Student: A tryptophan sits on the strands of our target, small ribosomal subunit protein bS6, facing a helical minibinder.

The target is: MNEYELTVLIHPDLEANLDAALDKVRALIKDNGGEITKEDNWGKKKLAYQIRREDFAVYVYFEATLPSDAPRKISSTLNITDEVLRYLLVKTDEKTRQALAEQRERSEKMAAEAAEADA

The starting binder is: SLRELFRRIFRRFAEAYGEEAAREGRENFLEELAQAPEIDLTSLLRALRIMTLDPEDVDVDVFEETKQMIEDAFQ

A model of the two together, with the target as the first chain:
């Protein structure tokens, strides 16, 4: 099991019924042995270029743990999923997790030092 | 510096997708950052994903290379 990040661009006509489209993505992850650990709707955004004649897409960000054979199967299905205009599926590496943890620690240390200076 | 980091990212994007794509992607990238409460690793990586998903043919290698540039800047 490895950590993955999946970003999907959902067809803008589906914004009013987004859960139906996302249920397909959620089921795809789960049916391939994955577990969704984060789901974050980034909203409808204007595309720099038309994708399938659309000027907008709904961006939805997932984090999931996947078995080693799942990423290829998920990618193959997303390539033929009409609700999804584009996707990006990438493995979360240890360097990225460590960099985010270090950023959080620095922010917490700075807040603590500012609080002590007021004393 | 952030200015130097952005120049490197946009140059790499232009090398992969062409100058027009880079100009359009840059606008999306900067617009996303303008909406962020602060410029940090989280907001930069979000903006990167928004930029790289616009190209007609997403290249995972370009995404990973530009992500590495951002992460190196935060070392």
């Amino acid at each position: 099991m490895n950590e993955y990040e999946l970003t999907v661009l959902i067809h803008p006509d589906l914004e009013a019924n987004l859960d139906a489209a996302l249920d397909k993505v959620r089921a795809l992850i789960k049916d391939n042995g994955g577990e969704i650990t984060k789901e974050d709707n980034w909203g409808k955004k204007k595309l720099a270029y038309q994708i399938r004649r659309e000027d907008f897409a709904v961006y939805v960000y997932f984090e999931a743990t996947l078995p080693s054979d799942a990423p290829r199967k998920i990618s193959s299905t997303l390539n033929i999923t009409d609700e999804v205009l584009r996707y990006l599926l990438v493995k979360t590496d240890e360097k990225t997790r460590q960099a985010l943890a270090e950023q959080r620690e620095r922010s917490e240390k700075m807040a603590a030092e500012a609080a002590e200076a007021d004393a | 510096s952030l200015r130097e980091l952005f120049r490197r990212i946009f140059r790499r994007f232009a090398e992969a997708y062409g100058e027009e794509a880079a100009r359009e992607g840059r606008e999306n990238f900067l617009e996303e950052l303008a909406q962020a409460p602060e410029i940090d690793l989280t907001s930069l990586l979000r903006a990167l994903r928004i930029m790289t998903l616009d190209p007609e043919d997403v290249d995972v290698d370009v995404f990973e290379e530009t992500k590495q540039m951002i992460e190196d800047a935060f070392q």

What surrounds that tryptophan?

Tutor: That is target W42, covered by the binder's third helix. The second helix meets the target loop carrying A48 and Y49, and the fourth reaches target K95 and T96. All structures and outcomes here are computed, so experiments might show something different.

Student: Binder D40 rests against target Q103, and binder R46 against W42. How does D40K with R46N rate for binding?

Tutor: Very harmful, the prediction says, so the start remains our reference, the best design so far. No reliable pose emerges. Losing arginine's long contact with the tryptophan may matter, but either substitution could be responsible.

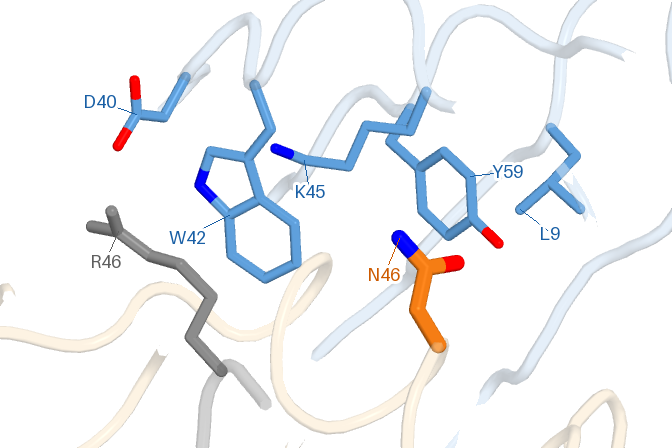
R46N is overlaid on the earlier pose near target W42 and K45, with the old side chain gray, the new one orange and target residues blue. These views use one predicted model apiece and draw its polar contacts as dashes; the text goes by what most predictions agree on, which may be fewer bonds.

Student: Binder L41, in helix three, packs against target A99 and L100, and its backbone hydrogen-bonds to Q103. Does L41S change the hold?

Tutor: Yes, it is predicted to lose much of its hold. The placement is uncertain, but small, polar serine presumably cannot cover that hydrophobic patch.

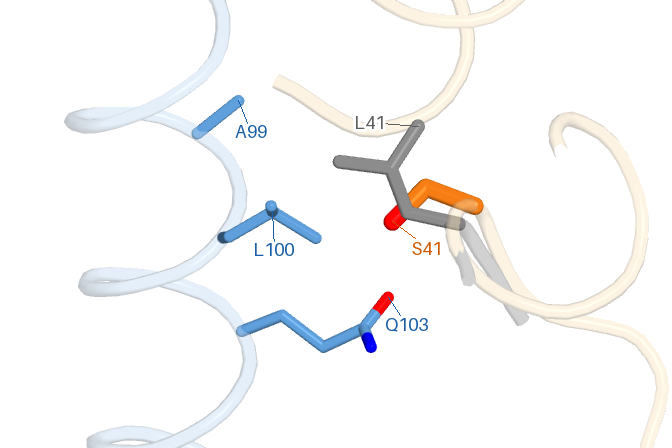
L41S is overlaid on the earlier pose beside target A99, L100 and Q103.

Student: Binder E20, in helix two, has a backbone hydrogen bond with target Y49. Does E20H together with L41V make a weaker binder?

Tutor: Yes, weaker as modelled, with no dependable pose. Valine may lack leucine's reach, though histidine could also contribute.

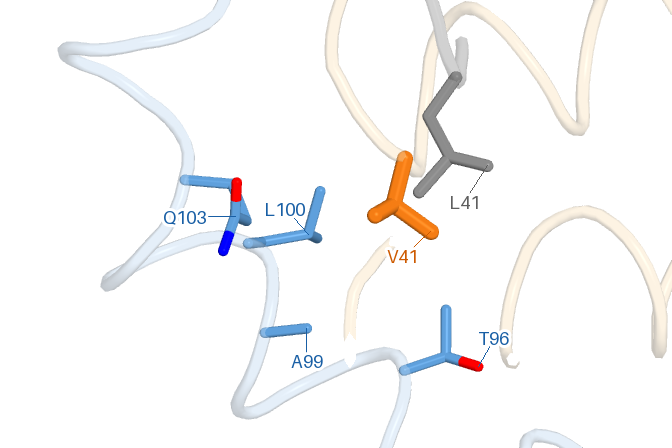
L41V appears with target T96, A99, L100 and Q103.

Student: Binder E32 forms a salt bridge with target K45, while binder L45 grazes T96. Would E32L with L45M raise or lower binding?

Tutor: Lower it sharply, by prediction. The arrangement is unresolved. Leucine cannot form the salt bridge, a plausible cost, but methionine's share is unknown.

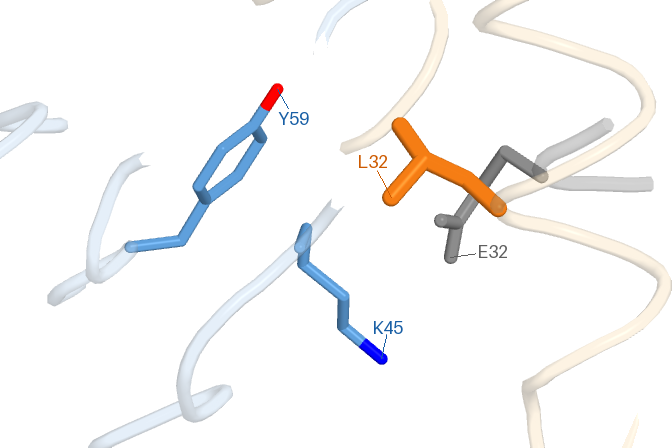
E32L is drawn beside target K45 and Y59.

Student: Back at the binder's backbone contact with target Y49, is E20M alone an upgrade or a downgrade?

Tutor: A large predicted downgrade, without a trustworthy pose. Methionine could make the same backbone bond, so the contacts leave this unexplained.

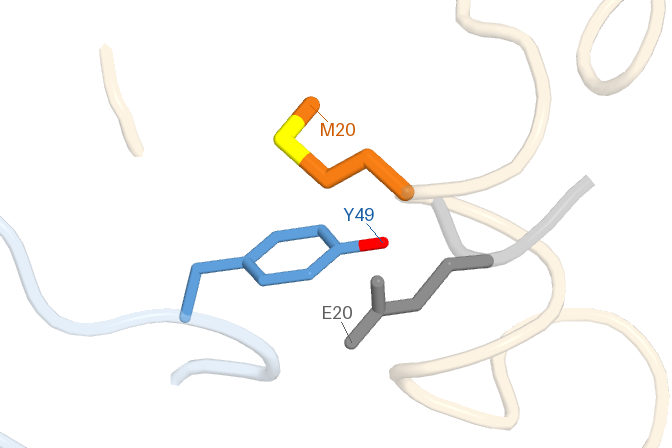
E20M is overlaid on the earlier pose near target Y49.

Student: Binder E24 touches target A48. Binder E71 hydrogen-bonds to target T96 and lies near D93. How would you rate E24R with E71V?

Tutor: Strongly beneficial in the prediction, and the pair enters the reference. Binder R24 hydrogen-bonds to the A48 backbone and lies against A48 and Y49. V71 packs against target K95 and T96, and binder L53 gains a backbone bond to R86. Both a firmer grip on the loop and less repulsion from D93 may help; this round cannot separate them.

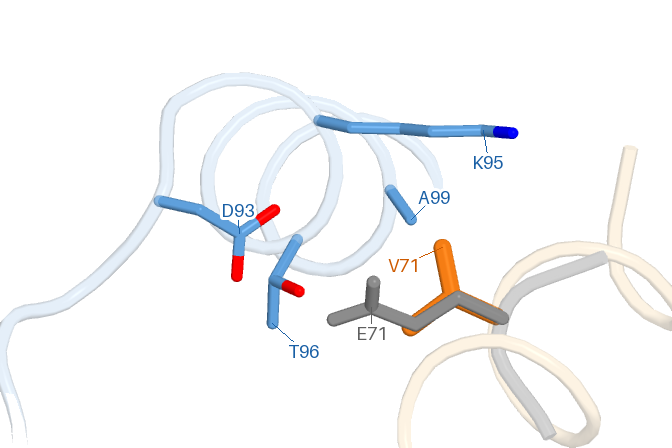
E71V is shown among target D93, K95 and T96.

Student: Binder T42 hydrogen-bonds to target Q103, while binder R49 pairs with E5 and contacts W42 and Y61. With T42R and R49T, is the hold any different?

Tutor: Not really; it is predicted to be about the same, so the reference stays. R42 pairs with target E63 and touches L100, but approaches positive K38 and R104. T49 contacts target T7 and W42 without the E5 bridge, and binder A21 leaves Y49. Gains and losses may cancel.

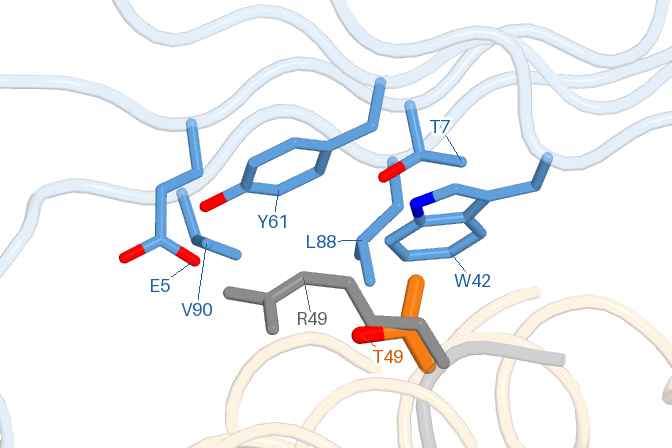
R49T appears with target E5, T7, W42 and Y61.

Student: Does D40Y, in the binder loop touching target Q103, weaken binding?

Tutor: Yes, it is expected to be far weaker. No convincing pose explains why, though a bulky ring may suit this turn into helix three less well than aspartate.

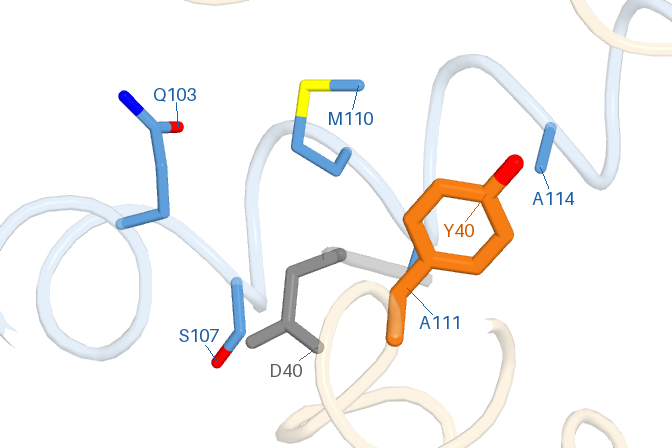
D40Y is drawn with target Q103, S107 and M110.

Student: In the reference, binder R46 touches W42 and pairs with the target's own D40. Binder I50 sits against target W42, K45 and Y59. Would R46E with I50L raise or lower binding?

Tutor: Lower it greatly, as computed. E46 keeps W42 but loses the salt bridge, L50 retains only Y59, and several contacts with the target loop disappear. Charge reversal, altered branching or both could be at fault.

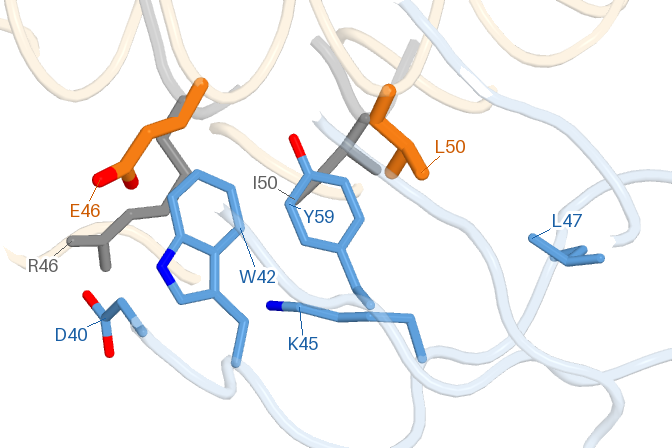
I50L and R46E are shown with target D40, W42, K45 and Y59.

Student: Binder L41 covers target A99 and L100, and the binder's last residue, Q75, touches K95. Is L41W with Q75Y an upgrade or a downgrade?

Tutor: A steep predicted downgrade. W41 contacts target T96 and L100 without the Q103 bond. Y75 hydrogen-bonds to target A99 and E102, but binder D72 loses its bridge to K95. Perhaps the larger rings displace their neighbours.

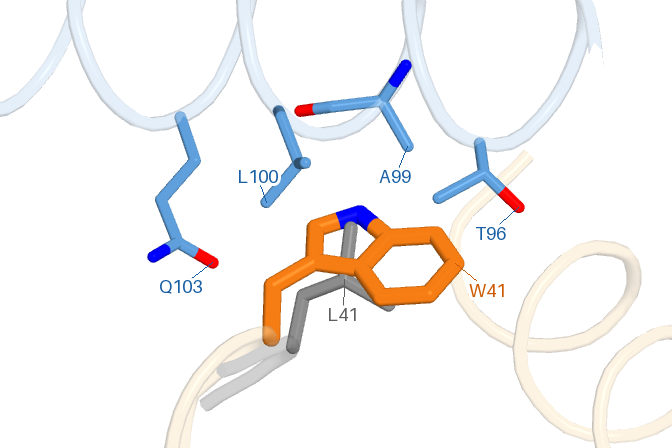
L41W appears beside target T96, A99, L100 and Q103.

Student: Binder E56, in the loop after helix three, makes a backbone hydrogen bond with target R86. How does E56P rate?

Tutor: Beneficial, according to the prediction, and it joins the reference. Proline keeps that bond and adds packing against target Y49. Its ring probably suits the aromatic surface and may also stiffen the loop.

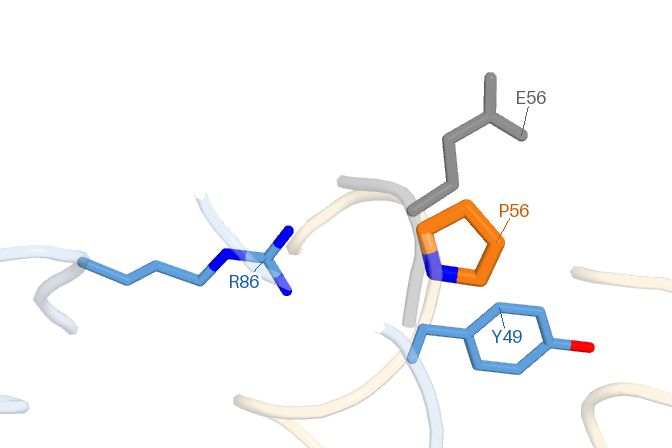
E56P is drawn with target Y49 and R86.

Student: If L41A replaces the binder leucine over target A99 and L100, does the hold change?

Tutor: Yes, the modelled hold loosens. Alanine only brushes Q103, and binder Q68 and Q75 lose their contacts with D93 and K95. A methyl group seems too short to reach the patch.

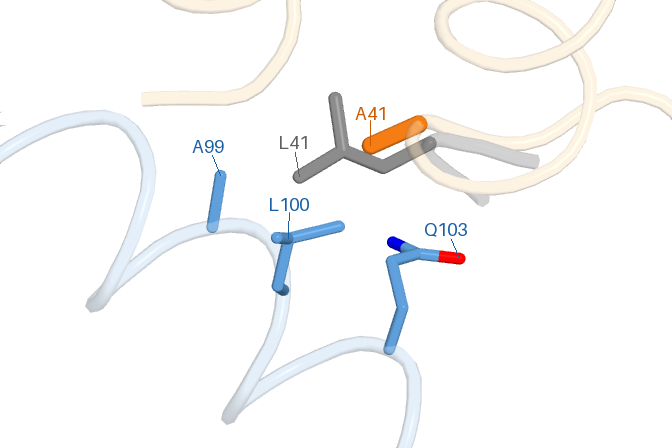
L41A is shown near target A99, L100 and Q103.

Student: Does E32K, at the binder's salt bridge to target K45, make it weaker?

Tutor: Yes, a weaker binder is predicted. Lysine still touches K45, but the bridge is gone. That suggests the negative charge matters, consistent with the round containing E32L.

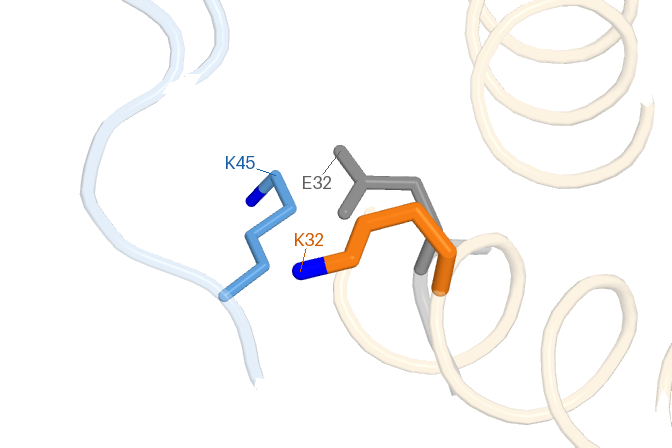
E32K appears beside target K45.

Student: Binder R24 and D54 both hydrogen-bond to the target's A48 backbone. D54 also bonds to the Y49 backbone and packs against L47 and A48. Would R24V with D54I raise or lower binding?

Tutor: It is expected to lower it. V24 merely contacts A48, I54 skims R86, and binder A21 and P56 stop packing against Y49. Neither new side chain can hydrogen-bond, which may loosen the target loop's fit.

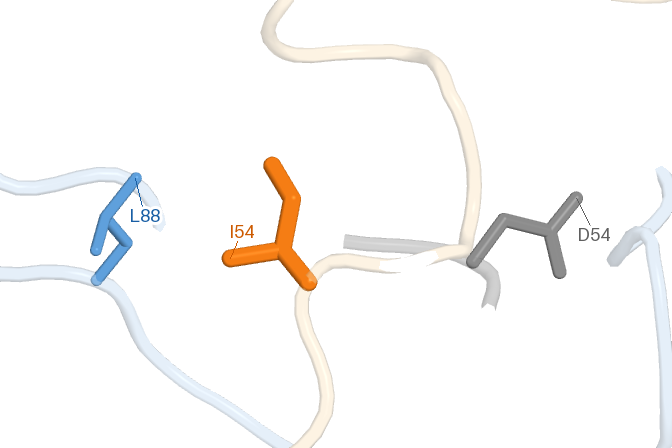
D54I is shown near target L88, with the old binder overlaid on the new pose.

Student: Binder L53 nestles among target T7, L9, Y59, R86, Y87 and L88, while binder D40 touches Q103. Is D40N with L53Y an upgrade or a downgrade?

Tutor: A major downgrade, as modelled. N40 still touches Q103, but Y53 loses R86 and Y87, and binder D54 loses its bond to Y49. Tyrosine may be too large for the hollow, although every variant replacing binder D40 also fares badly.

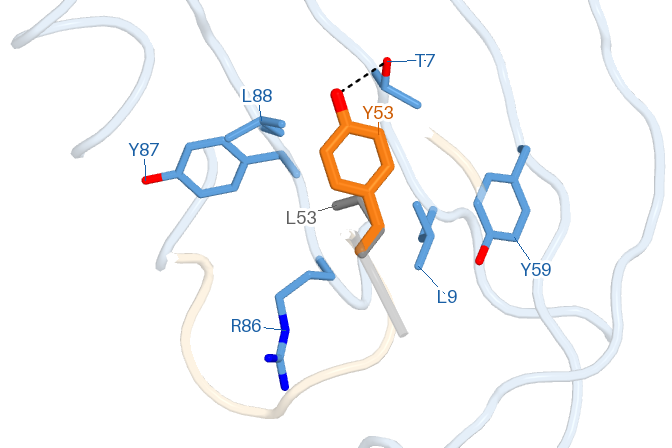
L53Y is drawn among target T7, L9, Y59, R86, Y87 and L88.

Student: Binder D54 bonds to the target loop's backbone, and P56 lies against Y49. Does D54S with P56E hold any differently?

Tutor: Not really; predicted binding is about level, and the reference stands. S54 lightly touches target A48, Y49 and R86. E56 keeps the R86 bond but gives up the Y49 packing. Two opposing effects could be hidden here.

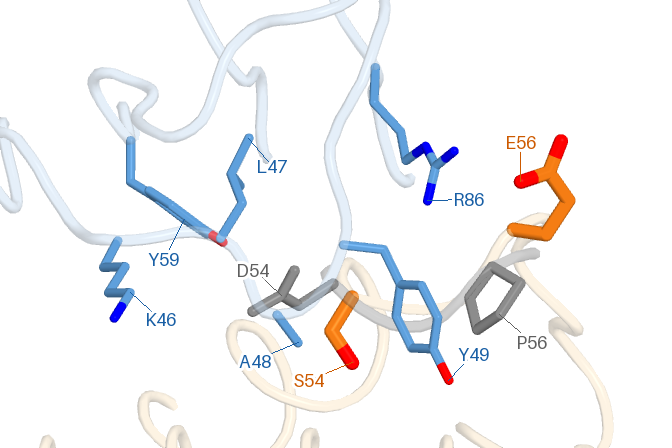
D54S and P56E appear with target A48, Y49 and R86.

Student: Does D54S alone, at that same contact with target L47, A48 and Y49, weaken the binder?

Tutor: Not weaker; it is predicted to be stronger, and becomes the reference. Serine makes only glancing contacts, so these do not explain the gain. Possibly a small polar group is easier to bury than charged aspartate or bulky isoleucine. Comparison with the previous round again favors proline at binder position 56.

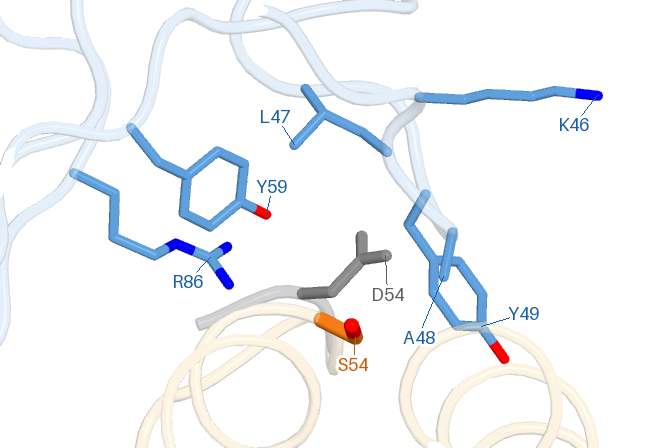
D54S is shown with target L47, A48, Y49 and R86.

Student: Binder I50 contacts target W42, K45 and Y59, and binder P55 has a backbone bond with R86. Would I50V with P55L raise or lower binding?

Tutor: Raise it, the prediction says, and both are kept. V50 retains all three contacts and adds a backbone bond to Y59. L55 keeps the R86 bond and packs against Y49. Binder N28 gains a bond to the target's K46 backbone, though binder R46 now lies near positive K45. Valine's isoleucine-like branching may preserve the fit while leucine covers more of Y49, but neither is tested alone.

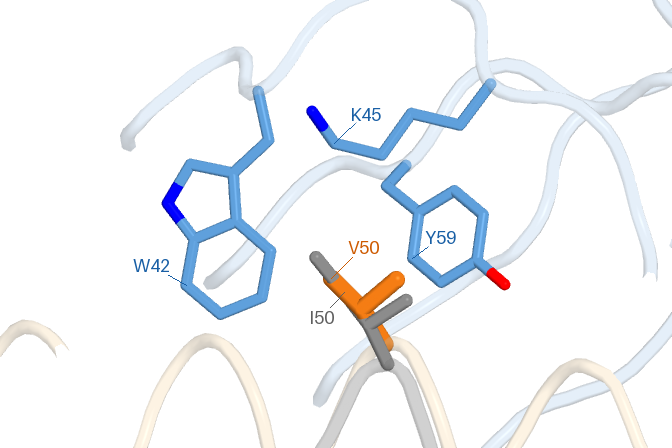
I50V is drawn against target W42, K45 and Y59.

Student: Which design ranks best overall?

Tutor: That last reference, carrying E24R, I50V, D54S, P55L, E56P and E71V. It is predicted to bind far better than the start, with a confidently modelled interface.

Its sequence is: SLRELFRRIFRRFAEAYGEEAARRGRENFLEELAQAPEIDLTSLLRALRVMTLSLPDVDVDVFEETKQMIVDAFQ

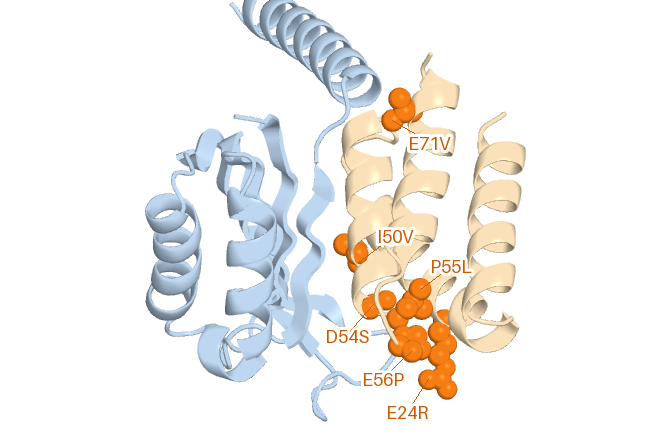
The final complex shows the target in pale blue and the binder in pale orange, with side chains that differ from the start as orange spheres.

Student: So what does this target want from a binder?

Tutor: The predictions favor closely fitted aliphatic side chains on binder helix three: L41 on target A99 and L100, a beta-branched residue at 50 against W42 and Y59, and L53 in the hollow among the strands. Around target A48 and Y49, they favor binder R24, a small polar S54, and nonpolar L55 and P56. They also prefer an acid at binder 32 facing target K45, and an uncharged residue at 71 near K95 and T96. The preferences at 24, 50, 53, 55 and 71 rest on paired substitutions, so they are less certain.

They argue against shrinking binder L41 or replacing binder E20 or D40 and, more tentatively, against replacing R46 or putting large aromatics at 41 or 53.